User: The target is a transcriptional regulator from Duganella.

Target sequence: MNNLSDGTLKPDVDELQAAWVAFQRIARLRALKTDEDHLHALNLVNVMWDVVGEDVTHPLASLFELLVIMISDYEKKRYPMPQSEPHEMLAFMMEQGERNAADLAEILDSDLLAEILAGQKKIDVTLANKLAEYFHVTPQLFLVTEILGSKSVYK

Starting minibinder: MEEERREFRRRLEELAEEFEEKVEERIRRRGKGKKGDRLIELVGKIIGFRAMIFYYEFLKSEDPDPDAVIDEFFEVLVSISYSLIELAVR

Modelled complex:
């Protein structure tokens, strides 16, 4: 036990090294630089989930939180949200939800929808709010998308 | 409380499975060879990871709003799905 004169715990570097080496025999964790590093980290969180998903106070919860940061940062760089036009985002969401013009008829008529999807008309704020309510998303997705910068945390 | 957590977990899993299936199908149809195959191997793990985060934060919350969390999860799934498909087709 190595304490500083002011009561601050100073870790023994040899003990730290030994603990780190032992941890790495199990975890093999490193900075995520490749898709292989990413997959390994994903597998590690998957294994830990059996206990952390049952008990968020588990001692491994802090490791899970560190891995969340590491994986989220990697994915933000590797799979950034593309700059897309609002009408392209609308088309994507309709396809993912298997929604067609008839499904959206209460929000806008089919002729207007076709013009919007073709990029020939803009989605105004009123329509963006209606689409956002329908799809359970922020209306900013259907407006100029250059401003979607601050949702970096996966919450 | 336990029923609320089970119902919320089911809502997350159903949404995640829906996006996972559609992303994988889209990549199989339009993806380029080995890049598409590799991404398909990752789609479920990436989407599952996002579901883990949302459920973990729900469990930690003292007064969670399940509908608000599901709405945010949907937005995250749209974002990551779009990125995965774009990468596979480029």
């Amino acid at each position: 036990m190595n304490n500083l004169s002011d009561g601050t715990l100073k870790p023994d570097v040899d003990e730290l090294q030994a603990a780190w080496v032992a941890f790495q025999r199990i975890a093999r964790l490193r900075a995520l630089k490749t898709d292989e590093d990413h997959l390994h980290a994903l597998n590690l969180v998957n294994v830990m989930w059996d206990v952390v998903g049952e008990d968020v106070t588990h001692p491994l919860a802090s490791l899970f939180e560190l891995l969340v940061i590491m994986i989220s940062d990697y994915e933000k760089k590797r799979y950034p949200m593309p700059q897309s036009e609002p009408h392209e985002m609308l088309a994507f969401m309709m396809e993912q939800g298997e929604r067609n013009a008839a499904d959206l008829a209460e929000i806008l008529d089919s002729d207007l929808l076709a013009e919007i999807l073709a990029g020939q008309k803009k989605i105004d704020v009123t329509l963006a709010n209606k689409l956002a309510e329908y799809f359970h998303v922020t209306p900013q997705l259907f407006l100029v998308t250059e401003i979607l910068g601050s949702k970096s945390v996966y919450k | 409380m336990e029923e609320e957590r089970r119902e919320f977990r089911r809502r997350l899993e159903e949404l995640a499975e829906e996006f996972e299936e559609k992303v994988e199908e889209r990549i199989r149809r339009r993806g380029k060879g080995k890049k598409g195959d590799r991404l398909i191997e990752l789609v479920g793990k990436i989407i599952g990871f996002r579901a883990m985060i949302f459920y973990y934060e729900f469990l930690k919350s003292e007064d969670p709003d399940p509908d608000a969390v599901i709405d945010e999860f949907f937005e995250v799934l749209v974002s990551i799905s779009y990125s995965l498909i774009e990468l596979a087709v480029r």

Reply: All structures and binding effects here are predictions rather than measurements.

User: The first variant changes the binder's M to H at position 52, which touches target N46, W49 and F64. What happens?

Reply: It ranks about the same, so the starting design remains the template. Histidine hydrogen-bonds to target N46 and W49 and still meets both aromatic rings, perhaps offsetting the cost of burying a polar group.

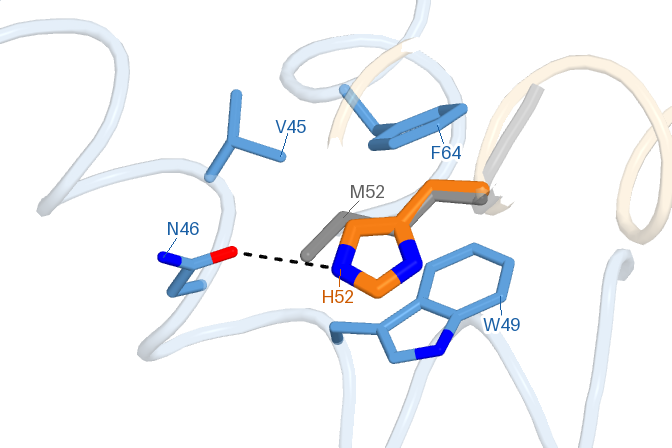
M to H at position 52 near target N46, W49 and F64, with the old side chain gray, the new orange and target residues blue. Throughout, dashed lines are the polar contacts of just the one model drawn; the description keeps to bonds found in a majority of the models.

User: What about R to E at position 50, which forms a salt bridge with target E75?

Reply: The predicted effect is neutral, and the template stays. Two negative charges now sit close together, so that bridge seems dispensable.

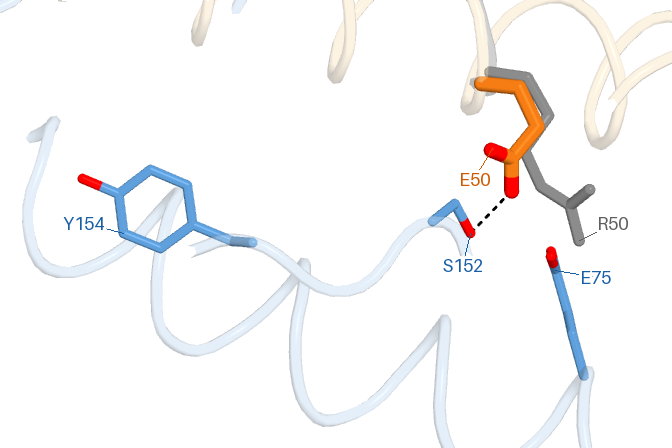
R to E at position 50, near target E75.

User: And L to F at position 59, which rests against target V56?

Reply: The predicted loss is large. Phenylalanine meets target E54 instead, as does binder Y55, while binder I85 loses target F92. The ring may be too bulky for leucine's place.

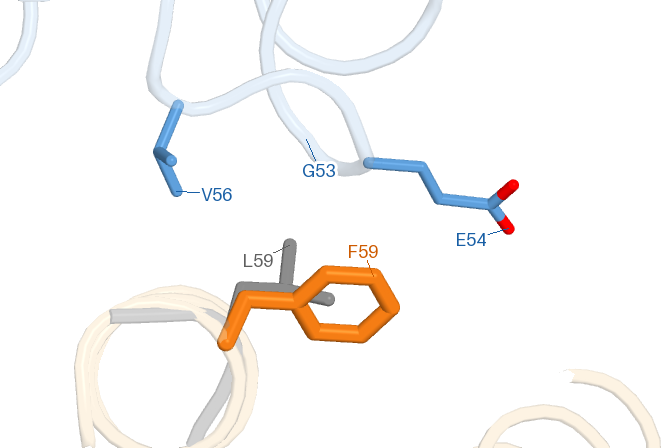
L to F at position 59 near target E54 and V56, with the old binder overlaid on the new pose.

User: Next come F to Y at position 49, F to M at position 54 and E to L at position 75. Binder F49 touches target L42, V68, I71 and E75; binder F54 grazes target K155; binder E75 engages target V137, T138 and K151.

Reply: This ranks far lower. Tyrosine contacts target L42 and N46, methionine has no steady partner, and leucine meets target M81, T138 and L141 without glutamate's hydrogen bond and salt bridge. Lost hydrophobic and polar contacts could both matter.

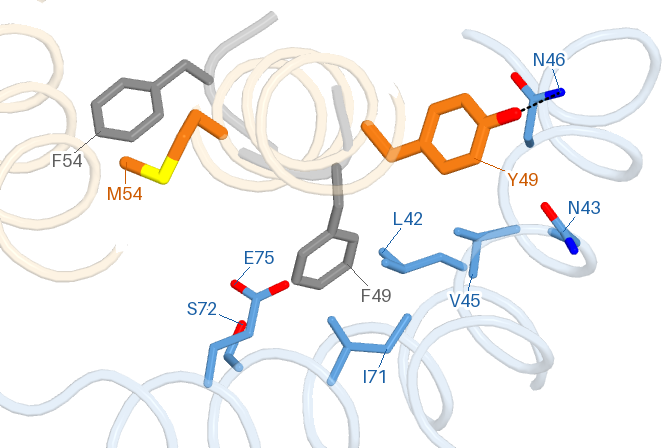
F to Y at position 49 and F to M at position 54, with target L42, N46 and I71.

User: What about just F to Y at position 54, beside target K155?

Reply: The ranking hardly moves, and the template stays. Tyrosine finds no lasting contact, suggesting a peripheral position.

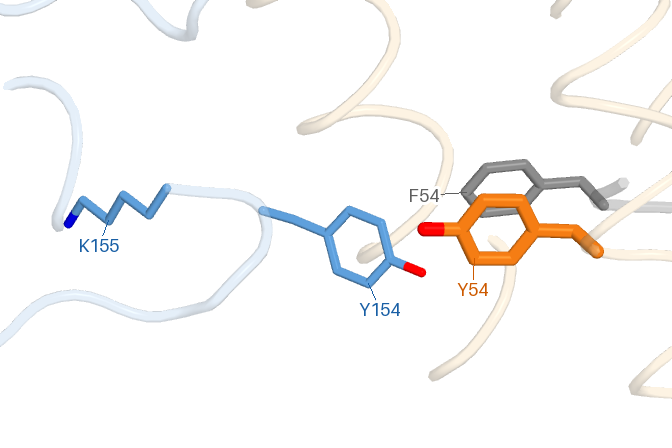
F to Y at position 54, near target Y154 and K155.

User: In helix 1, what of E to R at position 25 with R to I at position 26? The glutamate has no steady partner, and the old arginine pairs with target E95.

Reply: The variant outperforms in silico and becomes the template. Binder R25 bridges to target E98, while binder I26 lies against target E95 and Q96. Either the new charge pair or the packing could explain the gain.

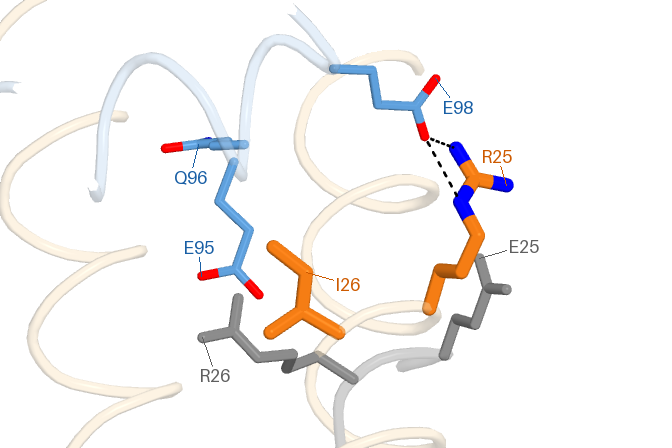
E to R at position 25 and R to I at position 26, near target E95, Q96 and E98.

User: Now take R to E at position 25, I to A at position 46 and F to L at position 49. Their respective target partners are E98; H38, E75 and Y79; and L42, V68 and I71.

Reply: This is predicted to bind much more weakly. The salt bridge disappears, alanine only brushes target E75, and leucine misses target V68. Smaller side chains probably underfill the interface, though no replacement is isolated.

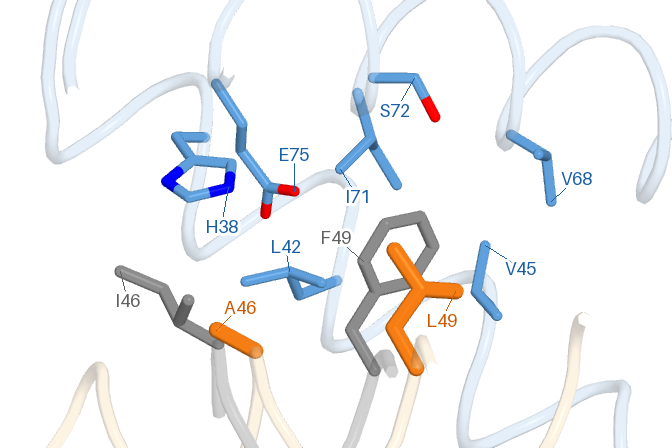
I to A at position 46 and F to L at position 49, near target H38, L42 and V68.

User: How about M to K at position 52 with S to P at position 79? Methionine touches target N46, W49 and F64; serine contacts target L148 and G149.

Reply: It ranks level and is not kept. Lysine hydrogen-bonds to target N46 and lies along W49, perhaps mimicking methionine with its long stem. Proline meets target M81.

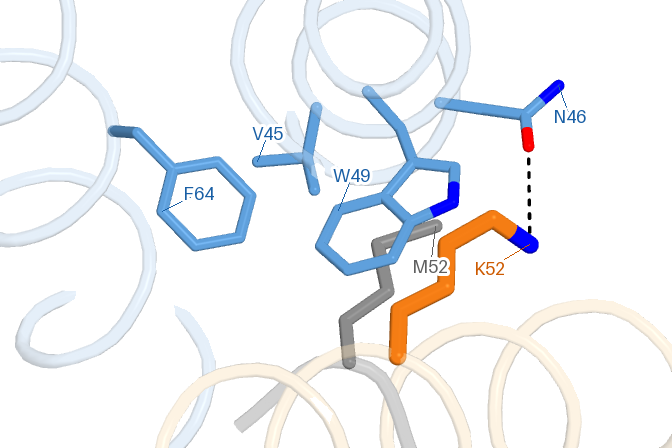
M to K at position 52, near target N46, W49 and F64.

User: And K to R at position 22, which leans on target Q96?

Reply: The predicted effect is positive, making this the template. Arginine only skims target Q96 and G97, while binder D71 gains contact with target H136. These contacts do not clearly explain the gain.

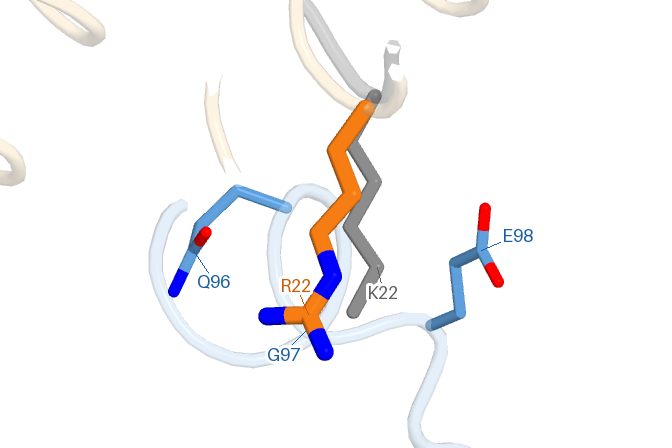
K to R at position 22, near target Q96 and G97.

User: Consider S to M at position 79, I to F at position 80 and E to K at position 86. The first two graze target M81 and Y79, respectively; the third touches target P82.

Reply: There is no clear predicted change, so the template holds. The new residues meet target L148, Y79 and P82, respectively. Binder S83 loses packing against target Y79, possibly cancelling any benefit.

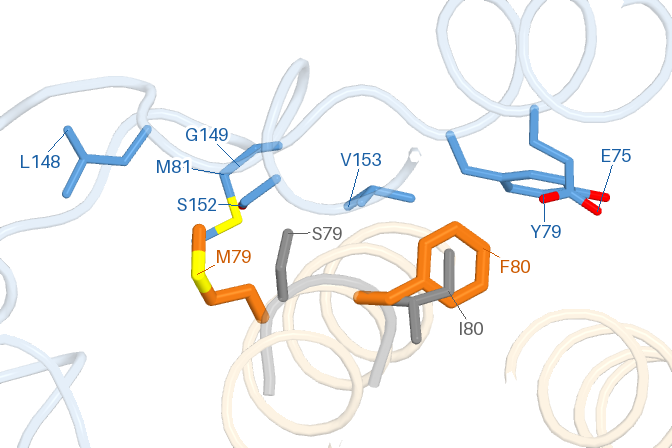
S to M at position 79 and I to F at position 80, near target Y79, M81 and L148.

User: What if those replacements at 79 and 80 instead accompany F to Y at position 58, which has no steady target contact?

Reply: The ranking is again similar, and nothing is kept. Methionine reaches target K151 and V153, phenylalanine meets target Y79, V153 and Y154, and tyrosine stays unengaged. Binder K45 loses its hydrogen bond to target N43, suggesting a trade-off.

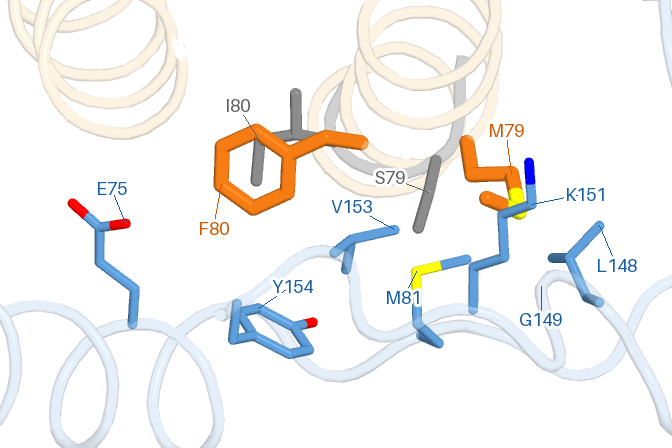
S to M at position 79 and I to F at position 80, near target K151, V153 and Y154.

User: And A to K at position 68, also without a target partner?

Reply: It ties in silico, leaving the template unchanged. Lysine finds no partner either, which probably explains the tie.

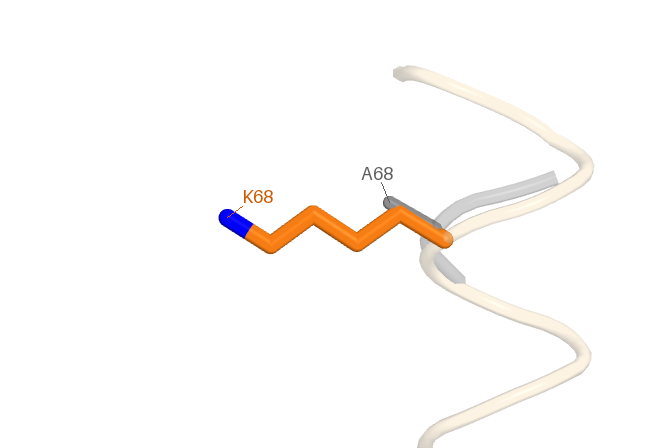
A to K at position 68, with no target residue close enough to draw.

User: What about I to S at position 46, set against target H38, E75 and Y79?

Reply: It underperforms in silico. Serine hydrogen-bonds to target E75, but that apparently cannot replace isoleucine's broader nonpolar contact.

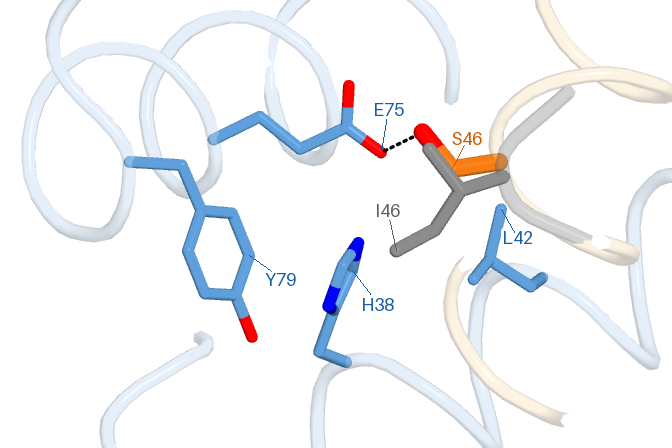
I to S at position 46, near target H38, E75 and Y79.

User: And K to Y at position 60, which touches target V56 and pairs with target E65?

Reply: The predicted effect is negative. Tyrosine keeps both partners, but the salt bridge becomes a hydrogen bond, suggesting that positive charge matters here.

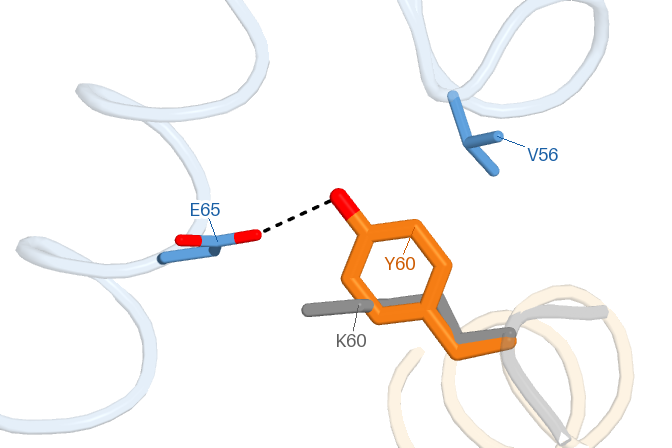
K to Y at position 60, near target V56 and E65.

User: How does R to Y at position 30 fare? The arginine bridges to target E95.

Reply: It ranks lower. The binder shifts, leaving tyrosine in faint contact with target M93, F135 and H136, and other helix 1 contacts with target E95, Q96 and E98 drop away. The bridge may hold this helix in place.

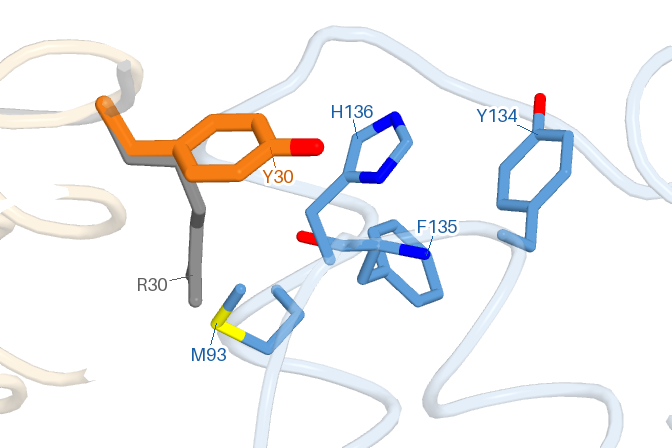
R to Y at position 30 near target M93, F135 and H136, with the old binder overlaid on the new pose.

User: Take V to I at position 78, S to M at position 79 and I to V at position 85. The first touches target M93; the others graze target M81 and F92, respectively.

Reply: This is predicted to bind more tightly and becomes the template. Isoleucine contacts target M93 and Q96, methionine spans target M81 and L148, and valine and binder S81 meet target F92. The hydrophobic fit probably improves, though no single replacement can take the credit.

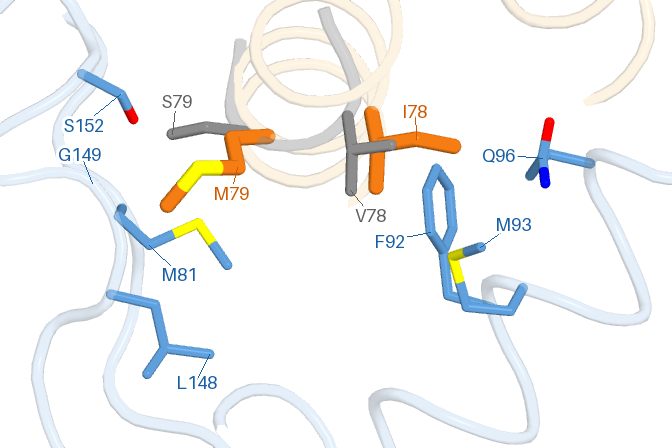
V to I at position 78 and S to M at position 79, near target M81, M93 and L148.

User: What about Y to F at position 82 with L to E at position 87? Tyrosine touches target M81, P82, S84, M89 and F92; leucine touches target Y79.

Reply: The predicted effect is neutral, so neither is kept. Phenylalanine retains all those partners except target M81, while glutamate keeps target Y79 and bridges to R78. Largely preserved packing may explain the tie.

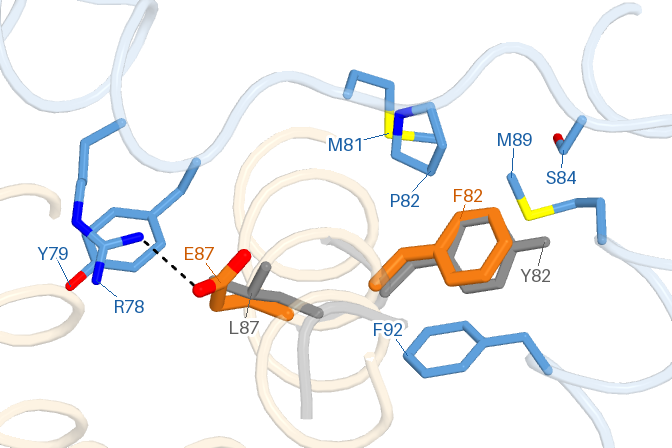
Y to F at position 82 and L to E at position 87, near target R78, Y79 and F92.

User: Which design is best overall?

Reply: The current template, carrying R22, R25, I26, I78, M79 and V85, ranks far higher than the start.

Its sequence: MEEERREFRRRLEELAEEFEERVERIIRRRGKGKKGDRLIELVGKIIGFRAMIFYYEFLKSEDPDPDAVIDEFFEVLIMISYSLVELAVR

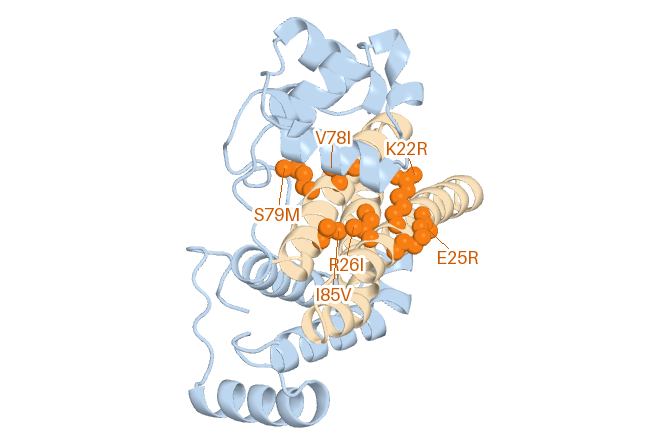
The final complex, with the target pale blue, the binder pale orange and changed side chains as orange spheres.

User: What does this target want from a binder?

Reply: On helix 1, the predictions favor arginines at 22, 25 and 30, alongside I26, facing the target's acidic stretch from E95 to E98.

On helix 2, they favor hydrophobic bulk: I46 against target H38 and Y79, F49 against target L42, V68 and I71, and L59 against target V56. Binder M52, Y55 and Y56 surround target W49, and a positive charge at 60 complements target E65.

On helix 3, they favor nonpolar side chains at 78, 79 and 85 and an aromatic ring at 82, covering target M81, M89, F92 and M93.

Binder positions 50, 52, 54 and 68 appear more tolerant. The predictions argue against a small residue at 46, phenylalanine at 59, tyrosine in place of the charges at 30 or 60 and, less certainly because it never changes alone, replacing F49.